# Side-chain changes in a minibinder for cytokinin riboside 5'-monophosphate phosphoribohydrolase

The target is a cytokinin riboside 5'-monophosphate phosphoribohydrolase from the Bacteroidota/Chlorobiota group. Its site comprises a helix and the neighbouring loops, with smaller contributions from another helical segment and a strand. The binder has 64 residues and meets this surface with two helices.

Target sequence: MNICVYCGSSPGKNNVIIDQAKAFGRSLAEKNHNLIYGGSSLGIMGAIADAVMVNGGEVIGVIPENLFSKEVAHRGITRLITVKDMHQRKSHMAELADAFVAYPGGFGTMEELFEIITWNQIGILNKPVTIMNIDGYYDPLIEMIDHAVETGFIKPANRKIVQVAETINQCFEFCEQA

Starting binder sequence: SLRELLEEAKEDAAEEYYGYKAEAYKAKQAPDEEGAEEKFKYYFEKSVEAMAVFRKVRKLLKAQ

Folding the sequences together gives this model.
């Protein structure tokens, strides 16, 4: 299946997150899943893509023209799709994907995650969405989401749109439910 | 055997890819050093070449 992974363009400071990114990329290849991602060679994005490629998997990257140089577009992947802007990037990635995963990352990763959650909420999509909570990285975000449910800003039914995986195997279980 | 030679070439190409990528990234992290842009371009292009070799050898191995 095509799994879209949102993740950081920075390597971060936590080696567990970096090491698990490589293991995740290897597992994607071993399970014959295709990686859909932002097309960068930097940080966690590059680490996952490289691990898929060197383990014999397939990688499709989607990168805007104006970010080609800044994100150091990955020219070693199976296919690199160049699009006009970030709106087309996100739309094209969502169209290609069967399931979505938020791996640790920054504002861009979180923005992409919440957009795809909202698209599921309003019925534009009906595809699995998983947070990979590697080494507790997303604990504060999950706490904020649950607080929003408790205080009445997120309906309990809508909280179920997103699943939280603590392990790579759980992530695949959630992605494969569809 | 031919298969053993191809497996070794595949592993060598992957090692070269990661080595060149590491050097390219190192140069990108030190942009104020003399020749940093030239080092980045050189090692990045070498990494692209190494990945192309890796993919070609892997394709030959699948044909075995």
């Amino acid at each position: 299946m095509n799994i879209c992974v949102y993740c950081g363009s920075s390597p971060g400071k936590n080696n567990v997150i970096i090491d698990q990114a490589k293991a995740f990329g290897r597992s994607l290849a071993e399970k014959n899943h295709n990686l859909i991602y932002g097309g960068s060679s930097l940080g966690i994005m590059g680490a996952i893509a490289d691990a898929v490629m060197v383990n014999g998997g397939e990688v499709i990257g989607v990168i805007p023209e104006n970010l080609f140089s800044k994100e150091v577009a990955h020219r070693g992947i199976t296919r690199l799709i160049t699009v006009k802007d970030m709106h087309q990037r996100k739309s094209h990635m969502a169209e290609l994907a069967d399931a979505f995963v938020a791996y640790p990352g920054g504002f861009g990763t979180m923005e992409e995650l919440f957009e795809i959650i909202t698209w599921n909420q309003i019925g534009i999509l009906n595809k699995p969405v998983t947070i990979m909570n590697i080494d507790g990285y997303y604990d504060p975000l999950i706490e904020m989401i649950d607080h929003a449910v408790e205080t009445g800003f997120i309906k309990p039914a809508n909280r179920k749109i997103v699943q939280v995986a603590e392990t790579i195997n759980q992530c695949f279980e959630f992605c494969e439910q569809a | 055997s031919l298969r053993e030679l191809l497996e070794e070439a595949k592993e060598d190409a992957a090692e070269e890819y990661y080595g060149y990528k590491a050097e390219a990234y190192k140069a990108k992290q030190a942009p104020d050093e003399e020749g940093a842009e030239e080092k980045f371009k050189y090692y990045f292009e070498k990494s692209v070449e190494a990945m192309a070799v890796f993919r070609k050898v892997r394709k030959l191995l699948k044909a075995q």

All structures, and all gains, losses or unchanged outcomes, are estimated by computation and have not been measured. Each candidate is made from the best design so far and compared with it.

## 1. Binder position 28

Glutamine in place of Lys28 gives a much poorer predicted binder. The lysine, on the first helix, lies against the target's Leu42 and Val72. Glutamine is shorter and uncharged, so reach or charge may matter, but the candidate has no reliable pose from which to judge. The starting design stays.

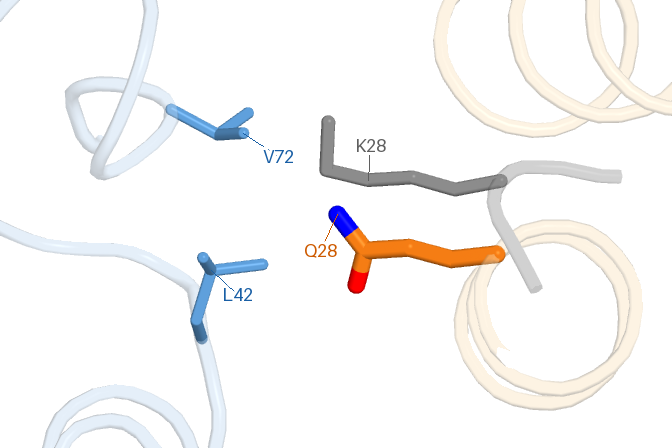
Glutamine in place of Lys28 near the target's Leu42 and Val72, with the old side chain in gray, the new one in orange and target residues in blue. Each close-up shows one of several predicted models, with close polar atoms joined by dashes; only those that persist from model to model count as bonds in the text.

## 2. Binder position 45

With serine in place of Glu45, the design is expected to be a far weaker binder. This second-helix glutamate forms a salt bridge with the target's Arg75. Small, neutral serine cannot replace that pairing, which may be why no convincing complex emerges. The mutation is dropped.

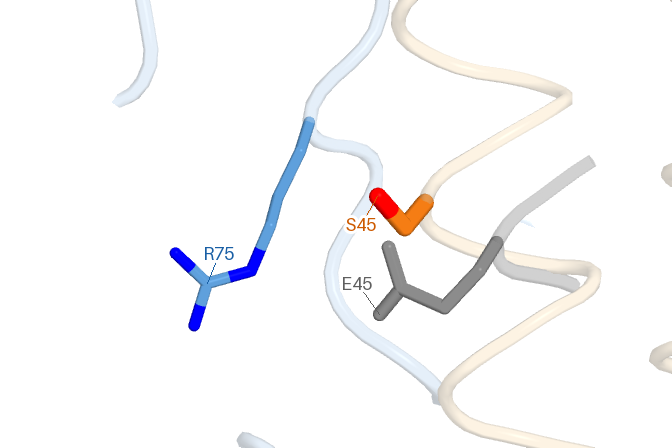
Serine in place of Glu45, shown with the target's Arg75.

## 3. Binder position 18

Leucine in place of Tyr18 makes a poorer predicted binder. From the first helix, the tyrosine rests against the target's Asp50 and Val54. Leucine probably covers this helical surface less well than a broad ring, although its own placement is uncertain. Tyr18 is retained.

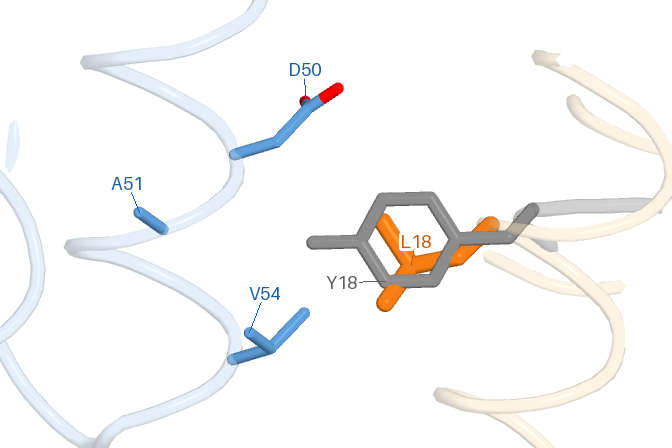
Leucine in place of Tyr18 beside the target's Asp50, Ala51 and Val54.

## 4. Binder position 51

The candidate with phenylalanine in place of Met51 is a much poorer predicted binder. The methionine, on the second helix, fits against the target's Met53 and Gly76. A rigid ring may be hard to accommodate where a flexible chain approaches the target's backbone, but no dependable pose is available to confirm this. The starting design remains the best so far.

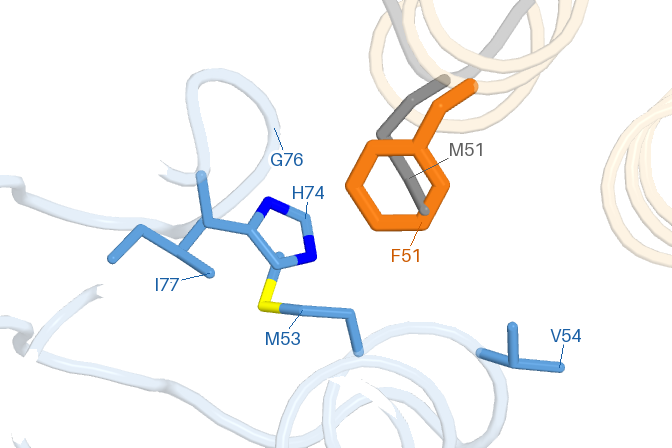
Phenylalanine in place of Met51, with target residues including Met53 and Gly76.

## 5. Binder position 58

Tyrosine in place of Arg58 is expected to yield a stronger binder. Near the end of the second helix, the arginine touches the target's Gly56 and hydrogen-bonds to its backbone. Tyrosine lies across the target's Asn55 and Gly56 and bonds to the backbone of Asn55 instead. A flat ring with a polar tip plausibly suits this exposed stretch of main chain.

The binder's Arg55 also rearranges. It gives up a hydrogen bond to the backbone of the target's Ile77, bonds to the backbones of target Met53 and Gly57, and forms a salt bridge with target Glu58. Part of the gain may therefore be indirect. Tyr58 is carried forward.

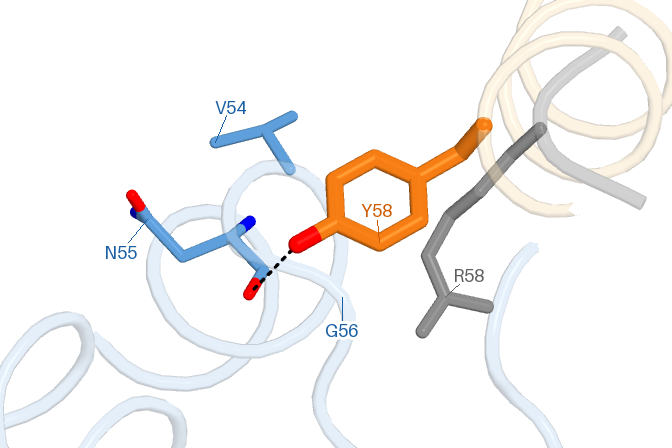
Tyrosine in place of Arg58 alongside the target's Val54, Asn55 and Gly56.

## 6. Binder position 55

Aspartate in place of Arg55 produces a far poorer predicted binder. The arginine, on the second helix, leans on the target's Met53 in addition to making its backbone bonds and salt bridge. Aspartate cannot donate those hydrogen bonds and would bring negative charge toward the target's Glu58, a likely reason that the complex cannot be modelled reliably. Arg55 stays.

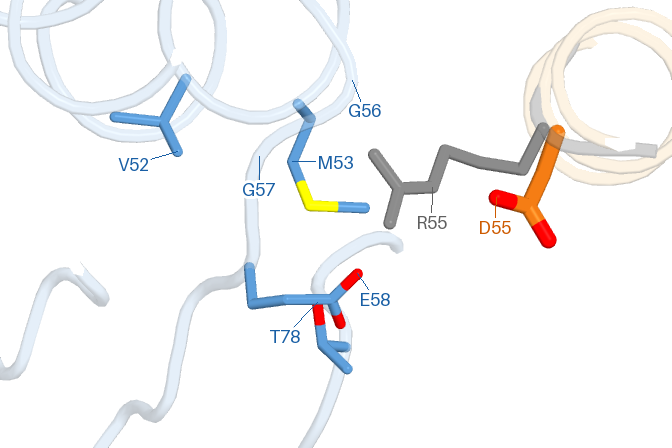
Aspartate in place of Arg55, overlaid on the earlier design's pose, with target residues including Met53, Gly57 and Glu58.

## 7. Binder position 28

A design with serine in place of Lys28 is expected to be a much weaker binder. In the best design so far, the lysine touches the target's Val72; with serine, the binding arrangement is unresolved. Since glutamine also fares badly, polarity alone seems an inadequate substitute for a long, charged chain. The lysine is kept.

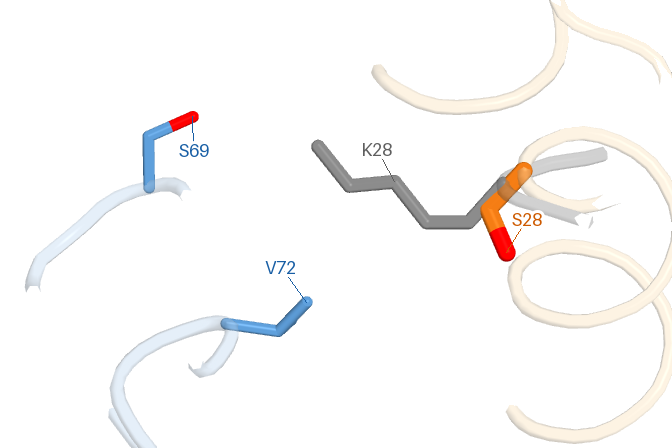
Serine in place of Lys28 near the target's Ser69 and Val72.

## 8. Binder position 55

Isoleucine in place of Arg55 leaves a much poorer predicted binder. Its hydrocarbon side chain can reproduce neither the bonds to the backbones of target Met53 and Gly57 nor the salt bridge to target Glu58. No trustworthy pose is found, which suggests that aspartate's negative charge is not the only problem at this position. The mutation is discarded.

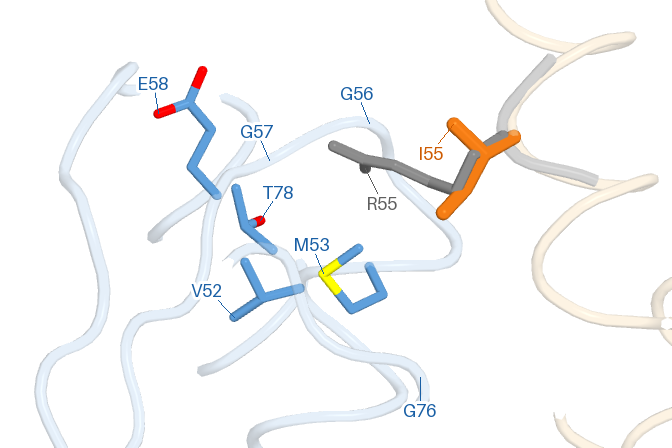
Isoleucine in place of Arg55 among target residues including Met53, Gly57 and Glu58.

## 9. Binder position 44

With tyrosine in place of Phe44, the candidate is a better predicted binder. Both rings sit against the target's Val72 and Arg75 from the second helix, but the tyrosine also hydrogen-bonds to the backbone of target Ala73. The added hydroxyl appears to satisfy a polar group in this loop without disturbing the packing. This becomes the best design so far.

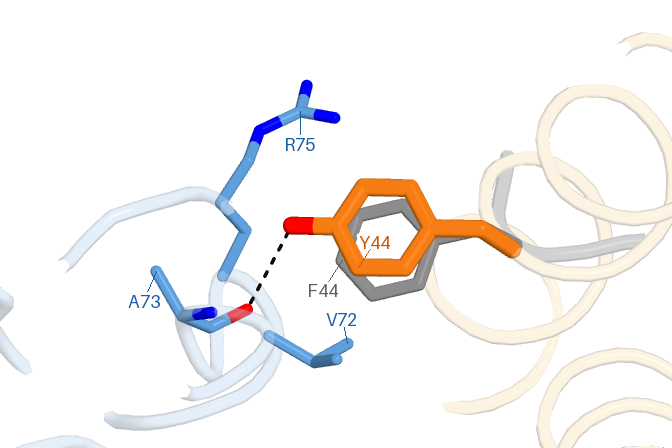
Tyrosine in place of Phe44 beside the target's Val72, Ala73 and Arg75.

## 10. Binder positions 16 and 25

Asparagine in place of Glu16, together with methionine in place of Tyr25, is expected to make a stronger binder. Both positions are on the first helix, and neither residue at 16 touches the target consistently. Tyr25 contacts only the target's Leu42, whereas methionine also reaches target Ser41 and Val72. Nearby, the binder's Lys21 settles against target Ser41, and its Lys28 gains a hydrogen bond to target Ser69.

A flexible, nonpolar chain may fit better between these loops, but the effects of the two mutations cannot be separated. Both are carried forward.

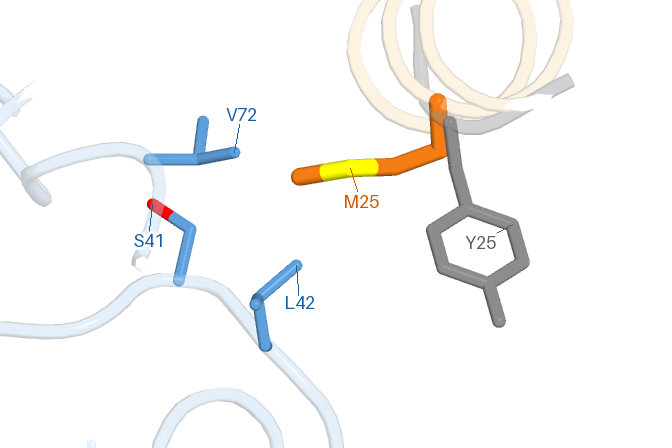
Methionine in place of Tyr25 with the target's Ser41, Leu42 and Val72.

## 11. Binder position 21

Arginine in place of Lys21 results in a far poorer predicted binder. Both first-helix residues form a salt bridge with the target's Asp50 and a hydrogen bond to the backbone of target Ser41. Arginine loses the close packing against that serine, while the binder's Tyr44 gains a bond to the backbone of target Arg75. The bulkier guanidinium group may fit less well, though these modest changes do not explain so large a decline. Lys21 remains.

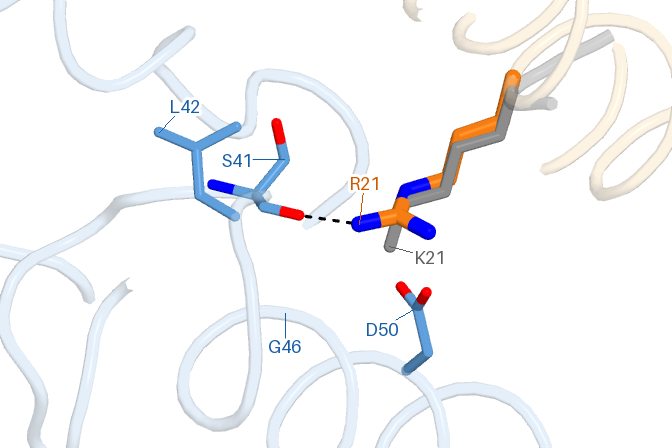
Arginine in place of Lys21 near the target's Ser41, Leu42, Gly46 and Asp50.

## 12. Binder positions 44 and 58

The combination of asparagine in place of Tyr44 and histidine in place of Tyr58 is expected to be a much weaker binder. Asn44 only grazes the target's Arg75 and loses the contacts with target Val72 and Ala73. His58 still meets target Gly56, but neither touches nor bonds to target Asn55. The binder's Lys21 also loses its packing against target Ser41. Both replacements seem too short for the tyrosines' roles, although their shares of the loss are unknown. Neither is adopted.

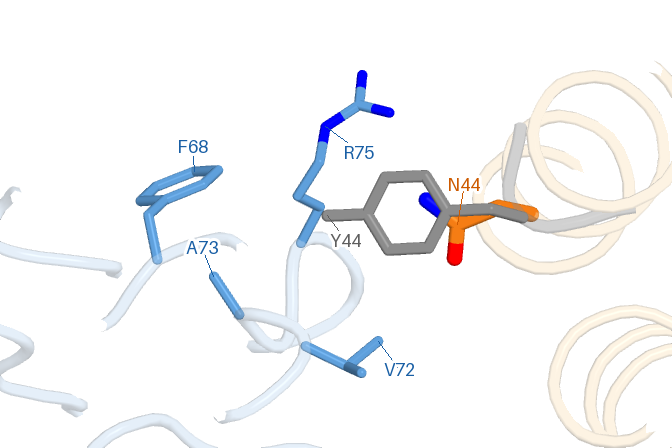
Asparagine in place of Tyr44 with the target's Phe68, Val72, Ala73 and Arg75.

## 13. Binder position 40

Methionine in place of Phe40 gives a poorer predicted binder. Either side chain reaches the target's Val72 from the second helix. However, the binder's Lys28 loses its hydrogen bonds to the side chain and backbone of target Ser69, even as its Tyr44 gains one to the backbone of target Arg75. The rigid ring may help hold this part of the interface in position. Phe40 is retained.

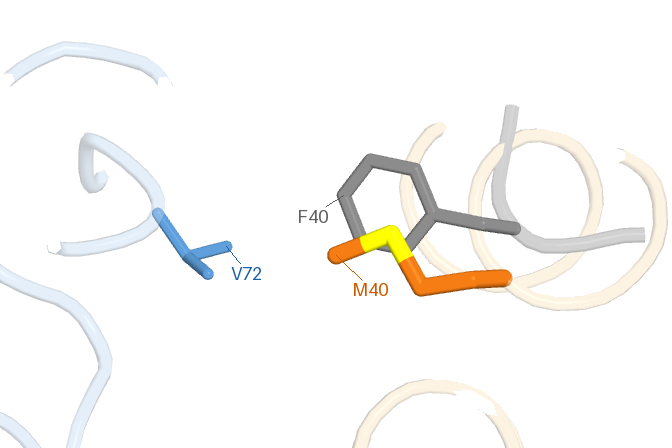
Methionine in place of Phe40 next to the target's Val72.

## 14. Binder position 55

With histidine in place of Arg55, the design is expected to be a weaker binder. Histidine still touches the target's Met53 but makes neither the backbone hydrogen bonds nor the salt bridge to target Glu58, presumably because it is shorter and mostly neutral. The binder's Tyr58 also loses its bond to target Asn55. The best design so far is unchanged.

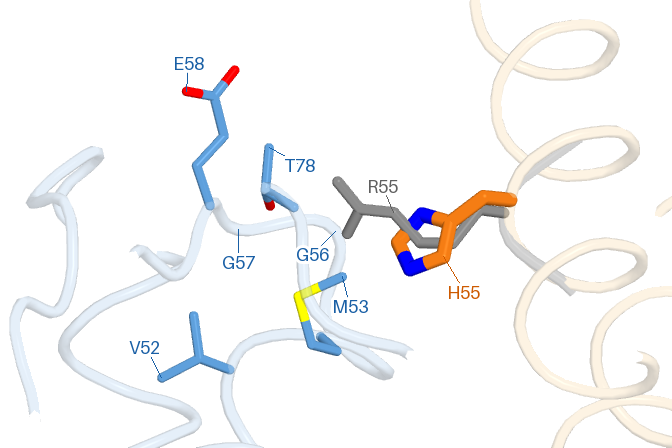
Histidine in place of Arg55, with target residues including Met53, Gly57 and Glu58.

## 15. Binder position 51

Asparagine in place of Met51 makes a far poorer predicted binder. A short, polar amide is probably ill suited to the nonpolar contact that methionine makes with the target's Met53 and Gly76, though the candidate cannot be placed with confidence. Together with the phenylalanine result, this suggests that both shape and hydrophobicity matter. Met51 stays.

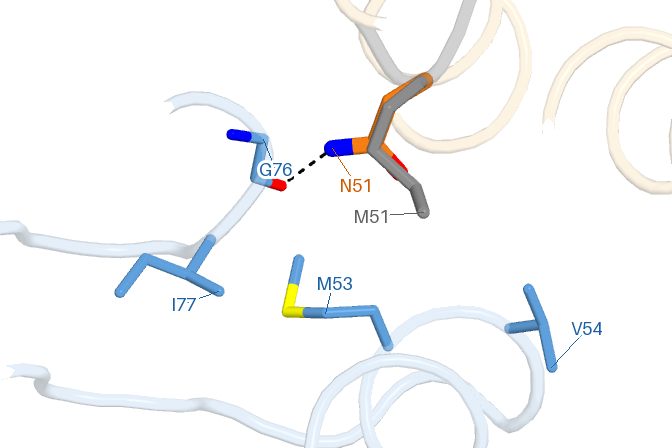
Asparagine in place of Met51 near the target's Met53, Val54, Gly76 and Ile77.

## 16. Binder position 55

The candidate with leucine in place of Arg55 is a poorer predicted binder. Like histidine, leucine preserves the contact with the target's Met53 and loses arginine's polar interactions, so packing alone appears insufficient. The decline is smaller than with isoleucine, perhaps because leucine suits a helix better, although the two are tested in different backgrounds. The arginine is kept.

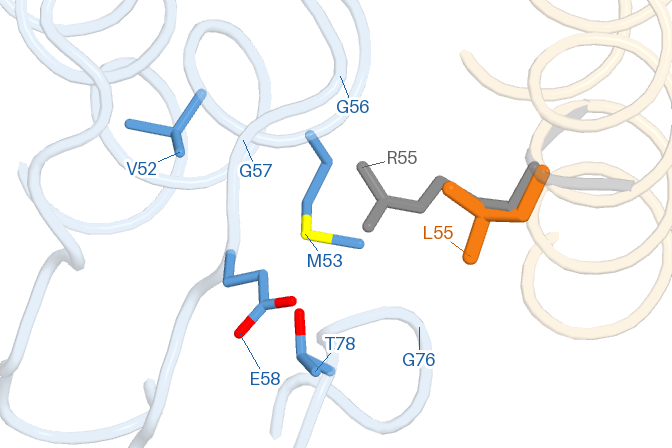
Leucine in place of Arg55 among target residues including Met53, Gly57 and Glu58.

## 17. Binder position 18

Leucine in place of Tyr18, now tested in the best design so far, is expected to give a much weaker binder. Leucine scarcely reaches the target's Asp50 and loses target Val54. The binder's Ala14 and Lys21 gain contacts with target Val54 and Asp50, respectively. Further along, its Met25 loses target Leu42 and Val72, and its Lys28 loses the backbone bond to target Ser69. This pattern suggests that the ring helps seat the whole first helix. The mutation is again dropped.

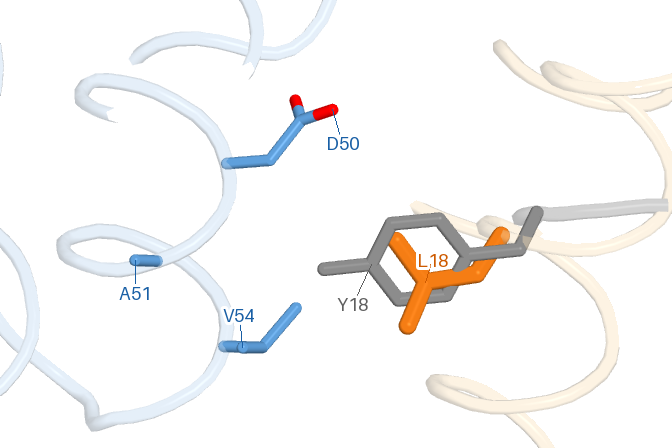
Leucine in place of Tyr18 with the target's Asp50, Ala51 and Val54.

## 18. Binder positions 51 and 55

Leucine in place of Met51, combined with lysine in place of Arg55, yields a much poorer predicted binder. Leu51 maintains the contacts with the target's Met53 and Gly76. Lys55 still touches target Met53, but bonds to the backbone of target Gly76 instead of making arginine's hydrogen bonds and salt bridge. The binder's Val48 loses target Arg75, while its Lys21 gains packing against target Asp50 and its Tyr44 gains a backbone bond to target Arg75. Positive charge alone may not replace arginine's geometry, but the leucine could also contribute to the loss. Neither mutation is kept.

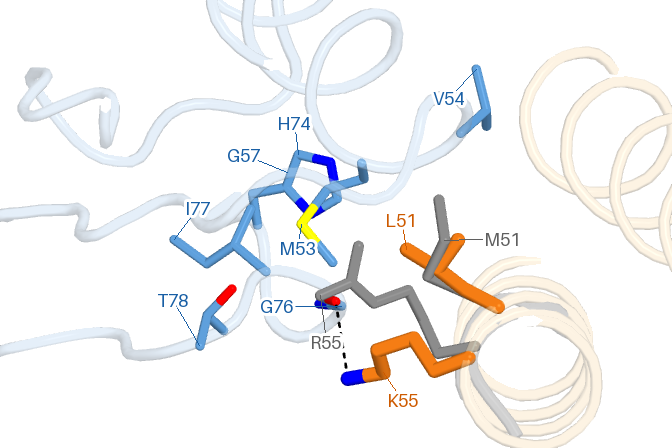
Leucine in place of Met51 and lysine in place of Arg55, with target residues including Met53, Gly57 and Gly76.

## The final design and what the target favors

Candidate 10 is the best overall, carrying Asn16, Met25, Tyr44 and Tyr58. It is expected to be a much stronger binder than the starting design, and its interface is modelled with confidence.

Final binder sequence: SLRELLEEAKEDAAENYYGYKAEAMKAKQAPDEEGAEEKFKYYYEKSVEAMAVFRKVYKLLKAQ

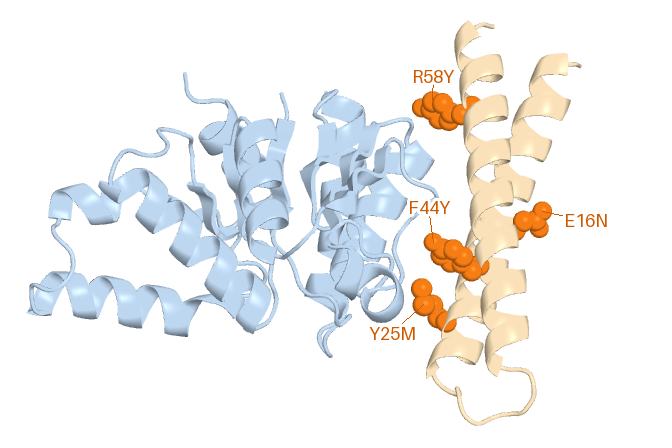
The final complex, with the target in pale blue, the binder in pale orange and the side chains that differ from the start as orange spheres.

On the binder's first helix, the predictions favor an aromatic ring at 18 over the target's Asp50 and Val54, lysine at 21 between target Asp50 and Ser41, and lysine at 28 beside target Ser69 and Val72. Methionine at 25 fits against target Leu42 and Val72, although it is tested only together with Asn16.

On the second helix, they favor phenylalanine at 40 against target Val72, glutamate at 45 opposite target Arg75, and flexible, nonpolar methionine at 51 against target Met53 and Gly76. Position 55 is best served by arginine, which links the target's backbone with its Glu58. Tyrosines at 44 and 58 combine ring packing with hydrogen bonds to the backbones of target Ala73 and Asn55. The binder's Tyr17, Val48 and Phe54 also line the interface but are never varied.

The predictions argue against shrinking the interface's aromatic residues, removing the charge at 28, 45 or 55, and placing a rigid ring or short polar group at 51. Even a swap that preserves charge, such as arginine for lysine at 21, can be strongly disfavored.